Student: Which surface of the target does this binder cover?

Tutor: It covers a stretch of beta strand, the loops nearby and part of a helix on a bacterial MIP18 family-like domain-containing protein. All structures and binding outcomes here are computed, with no experiment behind them.

Student: The target sequence is: MSEAAGMPTEDQLRAAIRPIQDPEIHLGILDLGLIYGVQSEPNGTVRVRMTLTSPACPVGPLLQAQVHSALLKLPGVKEAKVELVWDPPWDPRTMATDDIKMELGLL

The starting binder, a nanobody, is: QVQLVESGGGLVQPGRSLRLSCAASGYTLSSFLVAWYRQAPGKQRELVASILFGGGINYADSVKGRFTISRDNGKNTVYLQMNSLKPEDTAVYYCNVGGSDYWGQGTQVTVSS

Predicted complex (target, then binder):
């Protein structure tokens, strides 16, 4: 008997994203606080809302593609929607982990 | 399918306190950045406070030391404790989840003597 395919948990979505780094600063996008939310939706869709270190970031499409590709590898995922959001603006002083703040010289 | 309900607003005198609540169904709020915004008549909506799922908190300069954002994961609710309220805090307050373009009706806060 085959088991019905399930959607990833939110923890599994974050685990798939965790290895992805901002290619300019080589720090993880999850620990930087660039991921504003993750959600599995019905019908095989996953959604990620994310931001960039600035609106002028030239590597935005690359990061979106990396996140998109990582999510599509997860079992049960038929479609991944990776949305850029800008509000609230990213602020590493409050959104990054303490280790990342130390790397960025923010204490 | 997803609903956000802001509550806790009211009319209060300057110097008093209110606690706003943002309750959600269809989301696990602990997996999202949650932010409070406010919009006064004739002004643009402005960020008041945000809390990231890992606990990182940001405040607008105008509210630092007076407002506190917090989260209760057991109740799937985010709060904004507003102390030492001033007339300048008069606005409709909205919560927002994950930077989405969905906005509820908000809750009115009016600070007037």
């Amino acid at each position: 008997m085959s088991e019905a395919a399930g959607m990833p948990t939110e923890d599994q979505l974050r685990a798939a994203i965790r290895p992805i780094q901002d290619p300019e600063i080589h720090l993880g996008i999850l620990d930087l606080g660039l991921i504003y939310g993750v959600q599995s939706e019905p019908n095989g869709t996953v959604r990620v809302r994310m931001t960039l270190t600035s609106p002028a970031c030239p590597v935005g499409p690359l990061l979106q593609a990396q996140v998109h590709s990582a999510l599509l590898k997860l079992p049960g995922v038929k479609e991944a929607k990776v949305e850029l959001v800008w509000d609230p603006p990213w602020d590493p002083r409050t959104m990054a982990t303490d280790d990342i703040k130390m790397e960025l010289g923010l204490l | 399918q997803v609903q956000l309900v802001e509550s806790g607003g009211g009319l209060v005198q300057p110097g008093r306190s209110l606690r706003l609540s943002c309750a959600a169904s269809g989301y696990t709020l602990s997996s999202f950045l949650v932010a409070w915004y406010r919009q006064a008549p004739g002004k643009q909506r402005e960020l008041v406070a945000s809390i990231l799922f890992g606990g990182g908190i940001n405040y607008a300069d105008s509210v630092k030391g007076r407002f506190t954002i917090s989260r209760d994961n057991g109740k799937n609710t985010v709060y904004l404790q507003m102390n030492s309220l001033k007339p300048e805090d008069t606005a409709v307050y909205y919560c927002n989840v994950g930077g989405s373009d969905y906005w509820g009706q908000g809750t009115q806060v009016t600070v007037s003597s």

How do they meet?

Tutor: We number each chain sequentially, without an antibody scheme. In the binder's first recognition loop, CDR1, Leu33 pairs backbones with target Tyr36, Phe32 lies on the same strand, and Ser31 hydrogen-bonds to target Glu10. CDR2 rests against target Arg14, Thr94 and Met95. In the framework, Tyr37 hydrogen-bonds to target Asp87, and Leu47 touches target Pro88.

Student: The first mutant has Phe32→Leu in CDR1 and Ile57→Phe in CDR2. Phe32 covers target Gly37 and Gln39, while Ile57 grazes target Thr94. How does its affinity compare with the start?

Tutor: It is predicted to fall short. No reliable bound arrangement emerges, so contacts cannot tell us which swap is responsible. The starting design remains the current lead.

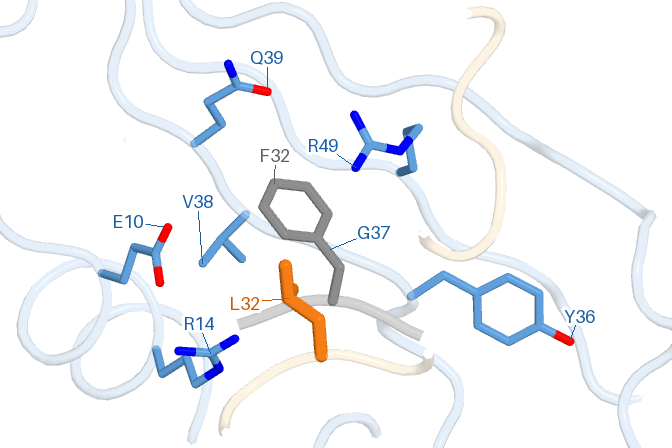
Phe32→Leu near target Gly37 and Gln39, with the old side chain gray, the new one orange and target residues blue. These views use one predicted model apiece and draw its polar contacts as dashes; the description keeps to bonds found in a majority of the models.

Student: Binder Phe53 leans on target Arg14, and Gly99 in CDR3 skims target Arg49, Val85 and Asp87. Does Phe53→Ile with Gly99→Leu reduce affinity?

Tutor: Yes, predicted affinity drops sharply, and the binder's placement is uncertain. Leucine may need room that glycine does not, but either swap could be the cause.

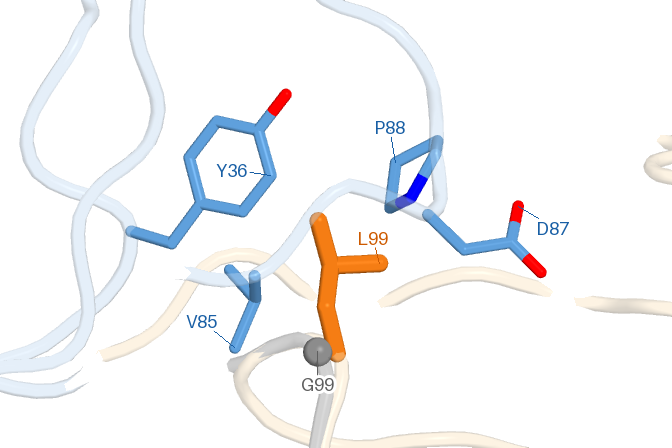
Gly99→Leu laid onto the earlier design's pose, near target Tyr36, Val85 and Asp87.

Student: Binder Leu33 nestles against target Tyr36 and Pro88, and Ile57 just reaches target Thr94. Does Leu33→Phe with Ile57→Gln hurt or help?

Tutor: It hurts predicted binding, leaving no trustworthy pose. The ring might fit poorly in leucine's place, though this pair does not isolate it.

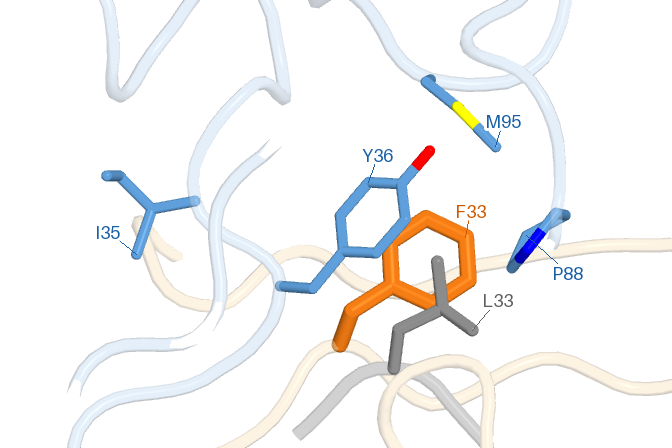
Leu33→Phe beside target Tyr36 and Pro88.

Student: Next come Phe32→Val, over target Gly37 and Gln39, and Gly56→Ser, where CDR2 brushes target Thr94. Do they weaken or strengthen binding?

Tutor: Neither; computed binding is about steady, and the pair is left behind. Val32 keeps only the contact with target Gly37. Ser56 hydrogen-bonds to the backbone of target Thr94, and binder Gly99 gains a backbone bond with target Asp87. Gains and losses may cancel.

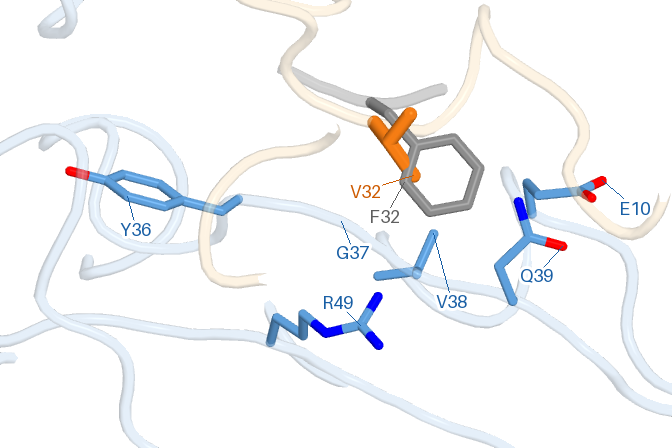
Phe32→Val beside target Gly37 and Gln39.

Student: Asn58 in CDR2 rests on target Thr94. How does Asn58→Ser compare with the current lead?

Tutor: Their predicted affinities match closely. Serine touches the same threonine, suggesting that the amide is dispensable. The lead keeps Asn58.

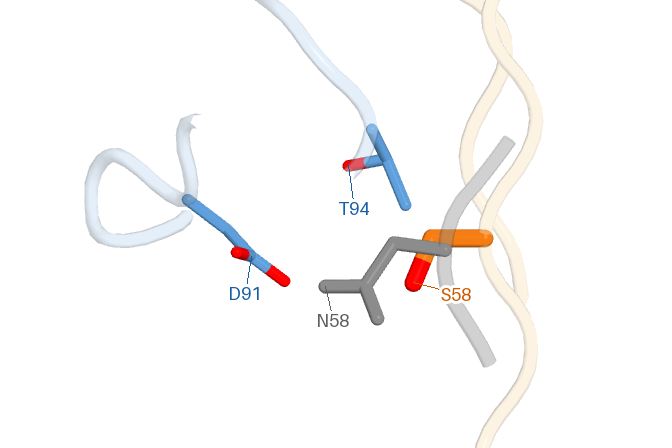
Asn58→Ser near target Asp91 and Thr94.

Student: Binder Gly56 has only that faint contact with target Thr94. Does Gly56→Gln reduce affinity?

Tutor: No, predicted affinity rises, and this mutant becomes the current lead. Gln56 lies against target Met95 and hydrogen-bonds to its backbone. Glutamine probably has the reach to supply both packing and a polar partner to this loop.

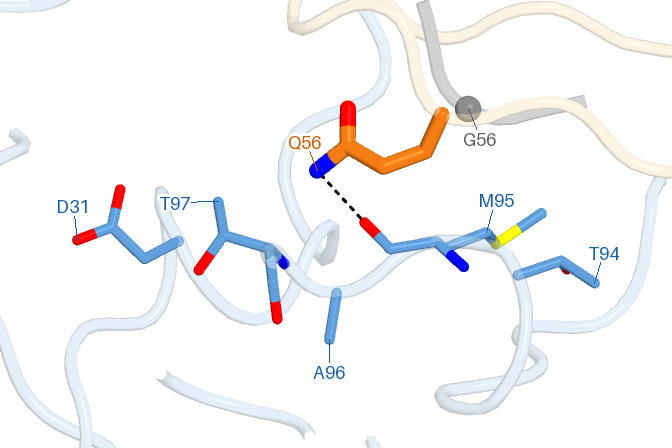
Gly56→Gln near target Thr94, Met95 and Ala96.

Student: In this lead, Gly99 lightly touches target Tyr36, Val85 and Asp87. Say whether Gly99→Leu alone hurts or helps.

Tutor: It hurts predicted binding badly, and no dependable pose remains. This swap is damaging by itself, perhaps because there is too little space for a side chain.

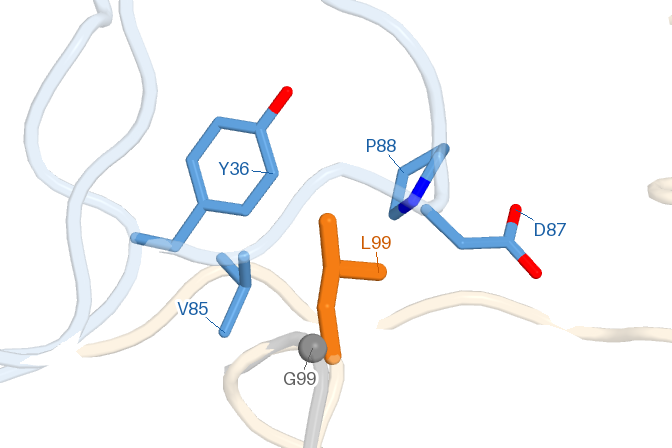
Gly99→Leu superimposed on the earlier design's pose, near target Tyr36, Asp87 and Pro88.

Student: With target Asp87 so near that glycine, does Gly99→Arg weaken or strengthen binding?

Tutor: It greatly weakens modelled binding, again without a clear pose. Arginine could in principle pair with aspartate, yet it fares poorly just as leucine does. The likely requirement is glycine's small size or its backbone flexibility.

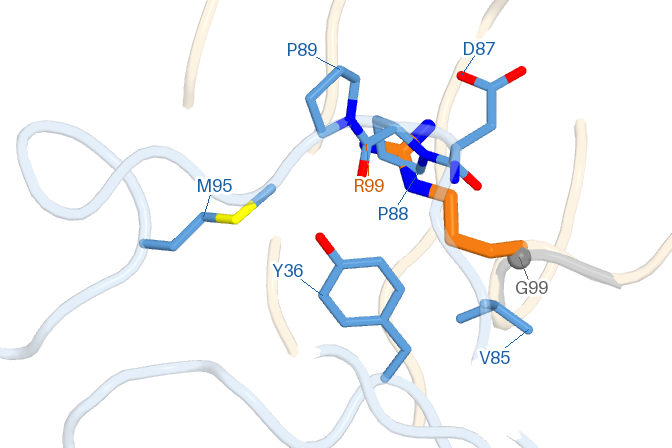
Gly99→Arg laid onto the earlier design's pose, near target Tyr36, Val85 and Asp87.

Student: In CDR1, Thr28 has no lasting target contact, and Phe32 covers target Gly37 and Gln39. How does Thr28→Ser with Phe32→Trp compare?

Tutor: It is predicted to outperform the current lead by a wide margin, so both swaps carry forward. Trp32 spans target Gly37, Gln39, Arg47 and Arg49, and hydrogen-bonds to that glutamine, as does the backbone of binder Ser28. Binder Ser30 gains bonds to target Glu10 and Arg14, and binder Phe53 reaches target Gly37. Tryptophan's broad ring plausibly fills the space over the target's glycine while offering an NH donor, but the credit belongs to the pair.

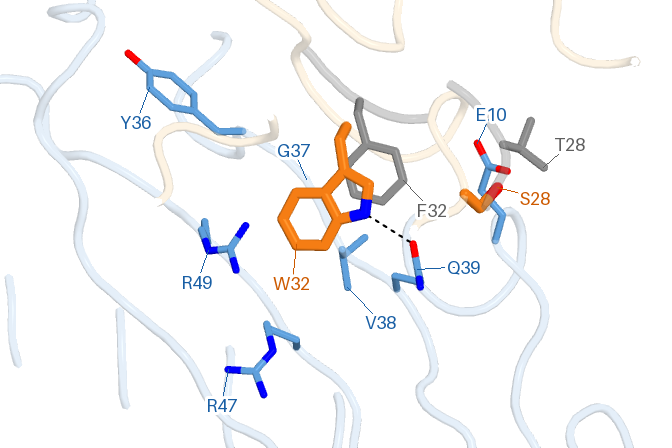
Phe32→Trp and Thr28→Ser with target Gly37, Gln39, Arg47 and Arg49.

Student: Binder Trp32 now touches two target arginines. Does Trp32→Asp reduce affinity?

Tutor: Yes, affinity is expected to decrease. Asp32 forms a salt bridge with target Arg49, and some new contacts appear nearby. However, the ring's packing disappears, along with backbone bonds from binder Gly26 and Ser28 to target Gln39 and from binder Ser30 to target Arg14. Charge pairing apparently cannot replace that coverage.

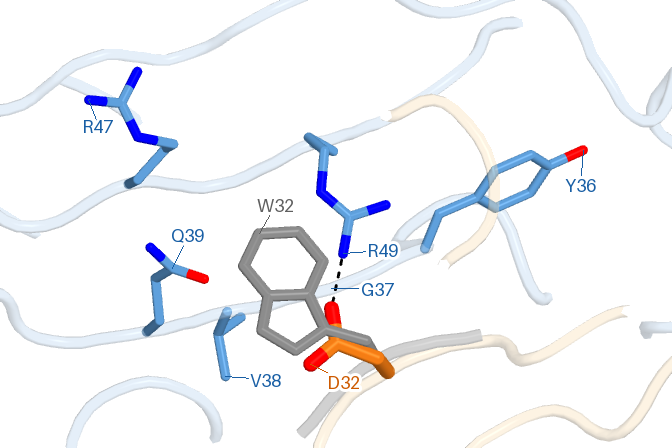
Trp32→Asp near target Gln39, Arg47 and Arg49.

Student: Binder Ser28 bonds through its backbone to target Gln39, while Phe53 contacts target Arg14, Leu30, Ile35, Tyr36 and Gly37. Does Ser28→Thr with Phe53→Leu hurt or help?

Tutor: It helps predicted binding and gives a new current lead. The restored Thr28 keeps the backbone bond, so that bond does not require serine. Leu53 sits against just Arg14 and Tyr36 of the target. It may fit more comfortably, but the contacts alone do not explain the gain.

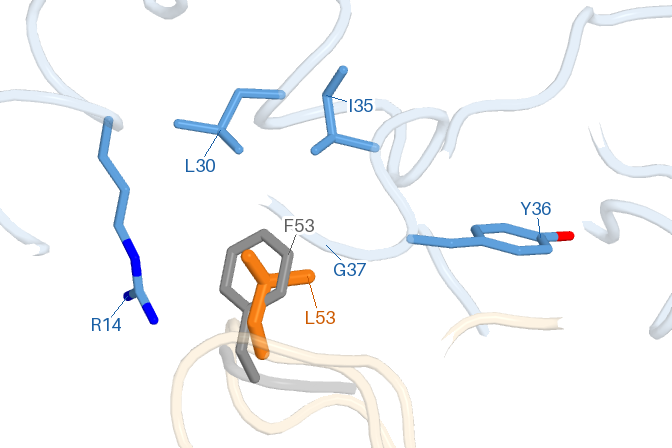
Phe53→Leu among target Arg14, Leu30, Ile35 and Tyr36.

Student: Leu52 in CDR2 lies against target Gly33 and Met95. Does Leu52→Thr weaken or strengthen binding?

Tutor: Neither, by prediction, so Leu52 stays. Thr52 still touches target Met95, although binder Gln56 loses its bond there and binder Ser100 leaves target Arg49. This position seems to tolerate a smaller, polar residue.

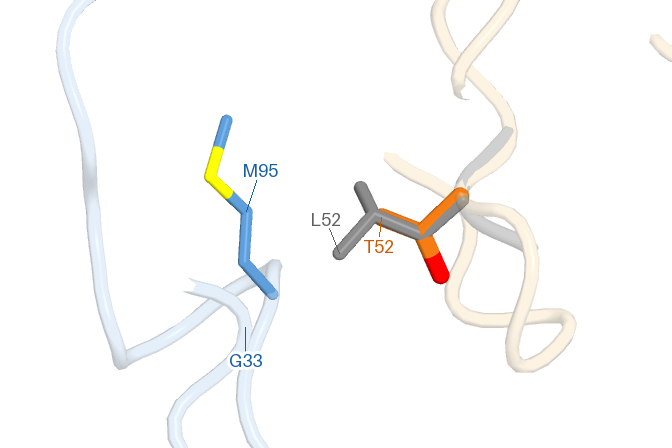
Leu52→Thr beside target Gly33 and Met95.

Student: Binder Ser31 bonds to target Glu10 and pairs backbones with target Val38; Leu53 touches target Arg14 and Tyr36. How does Ser31→Asp with Leu53→Pro compare?

Tutor: Its computed affinity falls below the current lead's. Asp31 keeps the backbone pairing and gains a salt bridge to target Arg14, but brings negative charge beside target Glu10. Pro53 hardly reaches target Tyr36, and binder Thr28 and Ser30 lose their backbone bonds to the target. Repulsion and lost packing could both contribute.

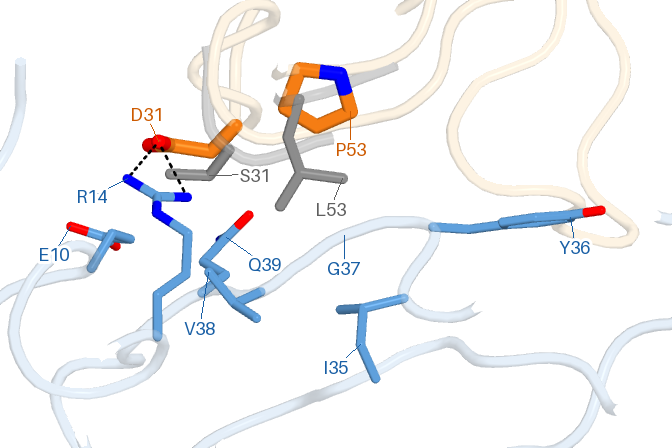
Ser31→Asp and Leu53→Pro with target Glu10, Arg14, Tyr36 and Val38.

Student: Binder Leu33 still pairs with target Tyr36 and fits against it and Pro88. Does Leu33→Phe alone reduce affinity?

Tutor: Yes, the predicted loss is large. Phe33 retains those contacts, but binder Tyr37 loses its hydrogen bond to target Asp87, and binder Ser100 comes off target Arg49. The bulkier ring may nudge neighboring parts of the interface apart.

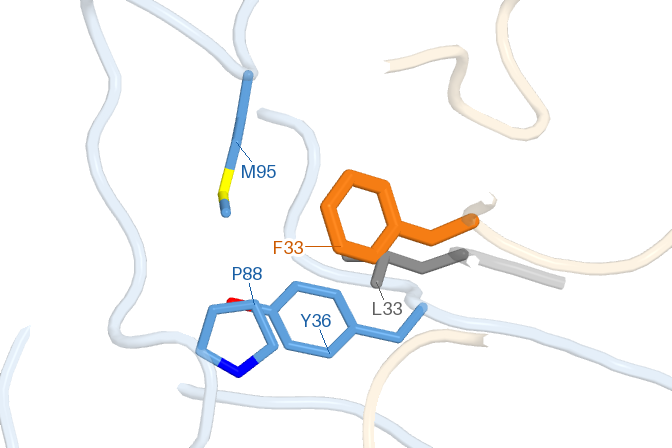
Leu33→Phe near target Tyr36, Pro88 and Met95.

Student: Gly98 in CDR3 skims target Tyr36, Arg49 and Val85. Say whether Gly98→Asp hurts or helps.

Tutor: It severely hurts modelled binding. Asp98 makes a salt bridge with target Arg49, but binder Tyr27 and Val97 lose their hydrogen bonds to that arginine, and binder Tyr37 loses its bond to target Asp87. The aspartate probably displaces partners that already serve the arginine well.

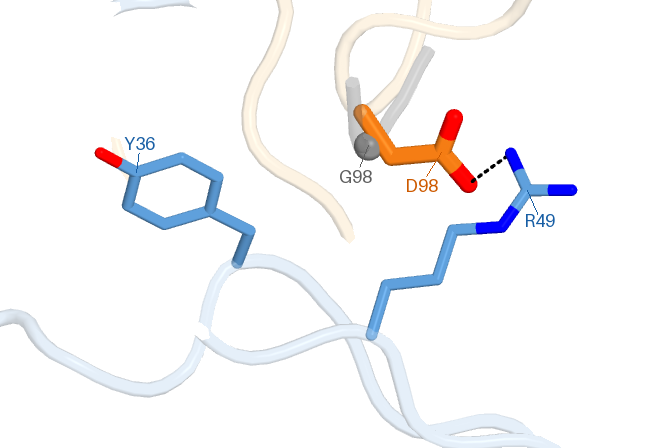
Gly98→Asp beside target Tyr36 and Arg49.

Student: Tyr27 in CDR1 bonds to target Arg49, and Leu53 rests on target Arg14 and Tyr36. Does Tyr27→Val with Leu53→Val weaken or strengthen binding?

Tutor: It greatly weakens predicted binding. Val53 adds contacts with target Leu30 and Ile35, and binder Gln56 gains some too, but Val27 merely grazes target Gln39. The tyrosine's bond is gone, as are links from binder Gly26, Trp32 and Tyr37 to target Gln39, Arg47 and Asp87, respectively. Losing Tyr27 is a plausible cause, though it is not isolated here.

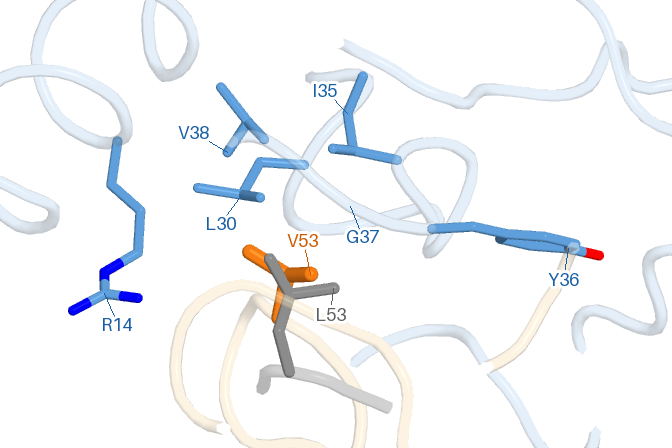
Leu53→Val among target Arg14, Leu30, Ile35 and Tyr36.

Student: Returning to binder Leu52, against target Gly33 and Met95, how does Leu52→Gln compare?

Tutor: It closely matches the current lead in predicted affinity and is not adopted. Gln52 stays on target Met95 and hydrogen-bonds to the backbone of target Gly33, while binder Ser100 loses contact with target Arg49. The exchange appears roughly even.

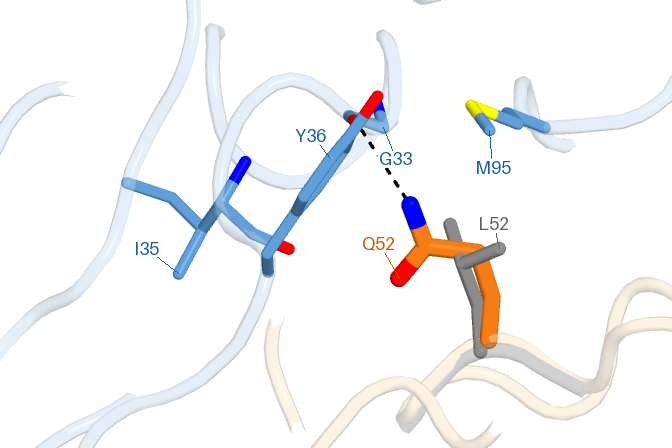
Leu52→Gln near target Gly33 and Met95.

Student: Which design comes out best overall?

Tutor: The one carrying Phe32→Trp, Phe53→Leu and Gly56→Gln. It has a confidently modelled interface and is predicted to bind far better than the start.

Its sequence is: QVQLVESGGGLVQPGRSLRLSCAASGYTLSSWLVAWYRQAPGKQRELVASILLGGQINYADSVKGRFTISRDNGKNTVYLQMNSLKPEDTAVYYCNVGGSDYWGQGTQVTVSS

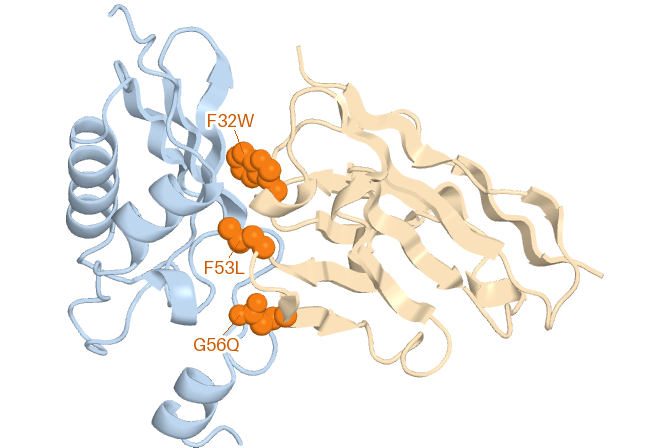
The final complex, with the target pale blue, the binder pale orange and side chains that differ from the start as orange spheres.

Student: What does this target want from a binder?

Tutor: The predictions favor a CDR1 that pairs backbones with the target strand through Ser31 and Leu33. They favor a broad aromatic, tryptophan, at binder position 32 over target Gly37 and Gln39, with leucine beside it at 33. In CDR2, they favor glutamine at 56 reaching target Met95, and leucine at 53, though its gain comes in a paired swap. Binder positions 52 and 58 tolerate the polar replacements tried.

The hydrogen bonds from binder Tyr27 to target Arg49 and from binder Tyr37 to target Asp87 look worth preserving, since their loss accompanies large predicted declines. In the binder, the predictions argue against replacing Gly98 or Gly99, against phenylalanine at 33 and, less certainly, against aspartate at 31 or proline at 53. The target's arginines invite acidic partners, yet every aspartate introduced makes its salt bridge in a mutant predicted to bind more weakly.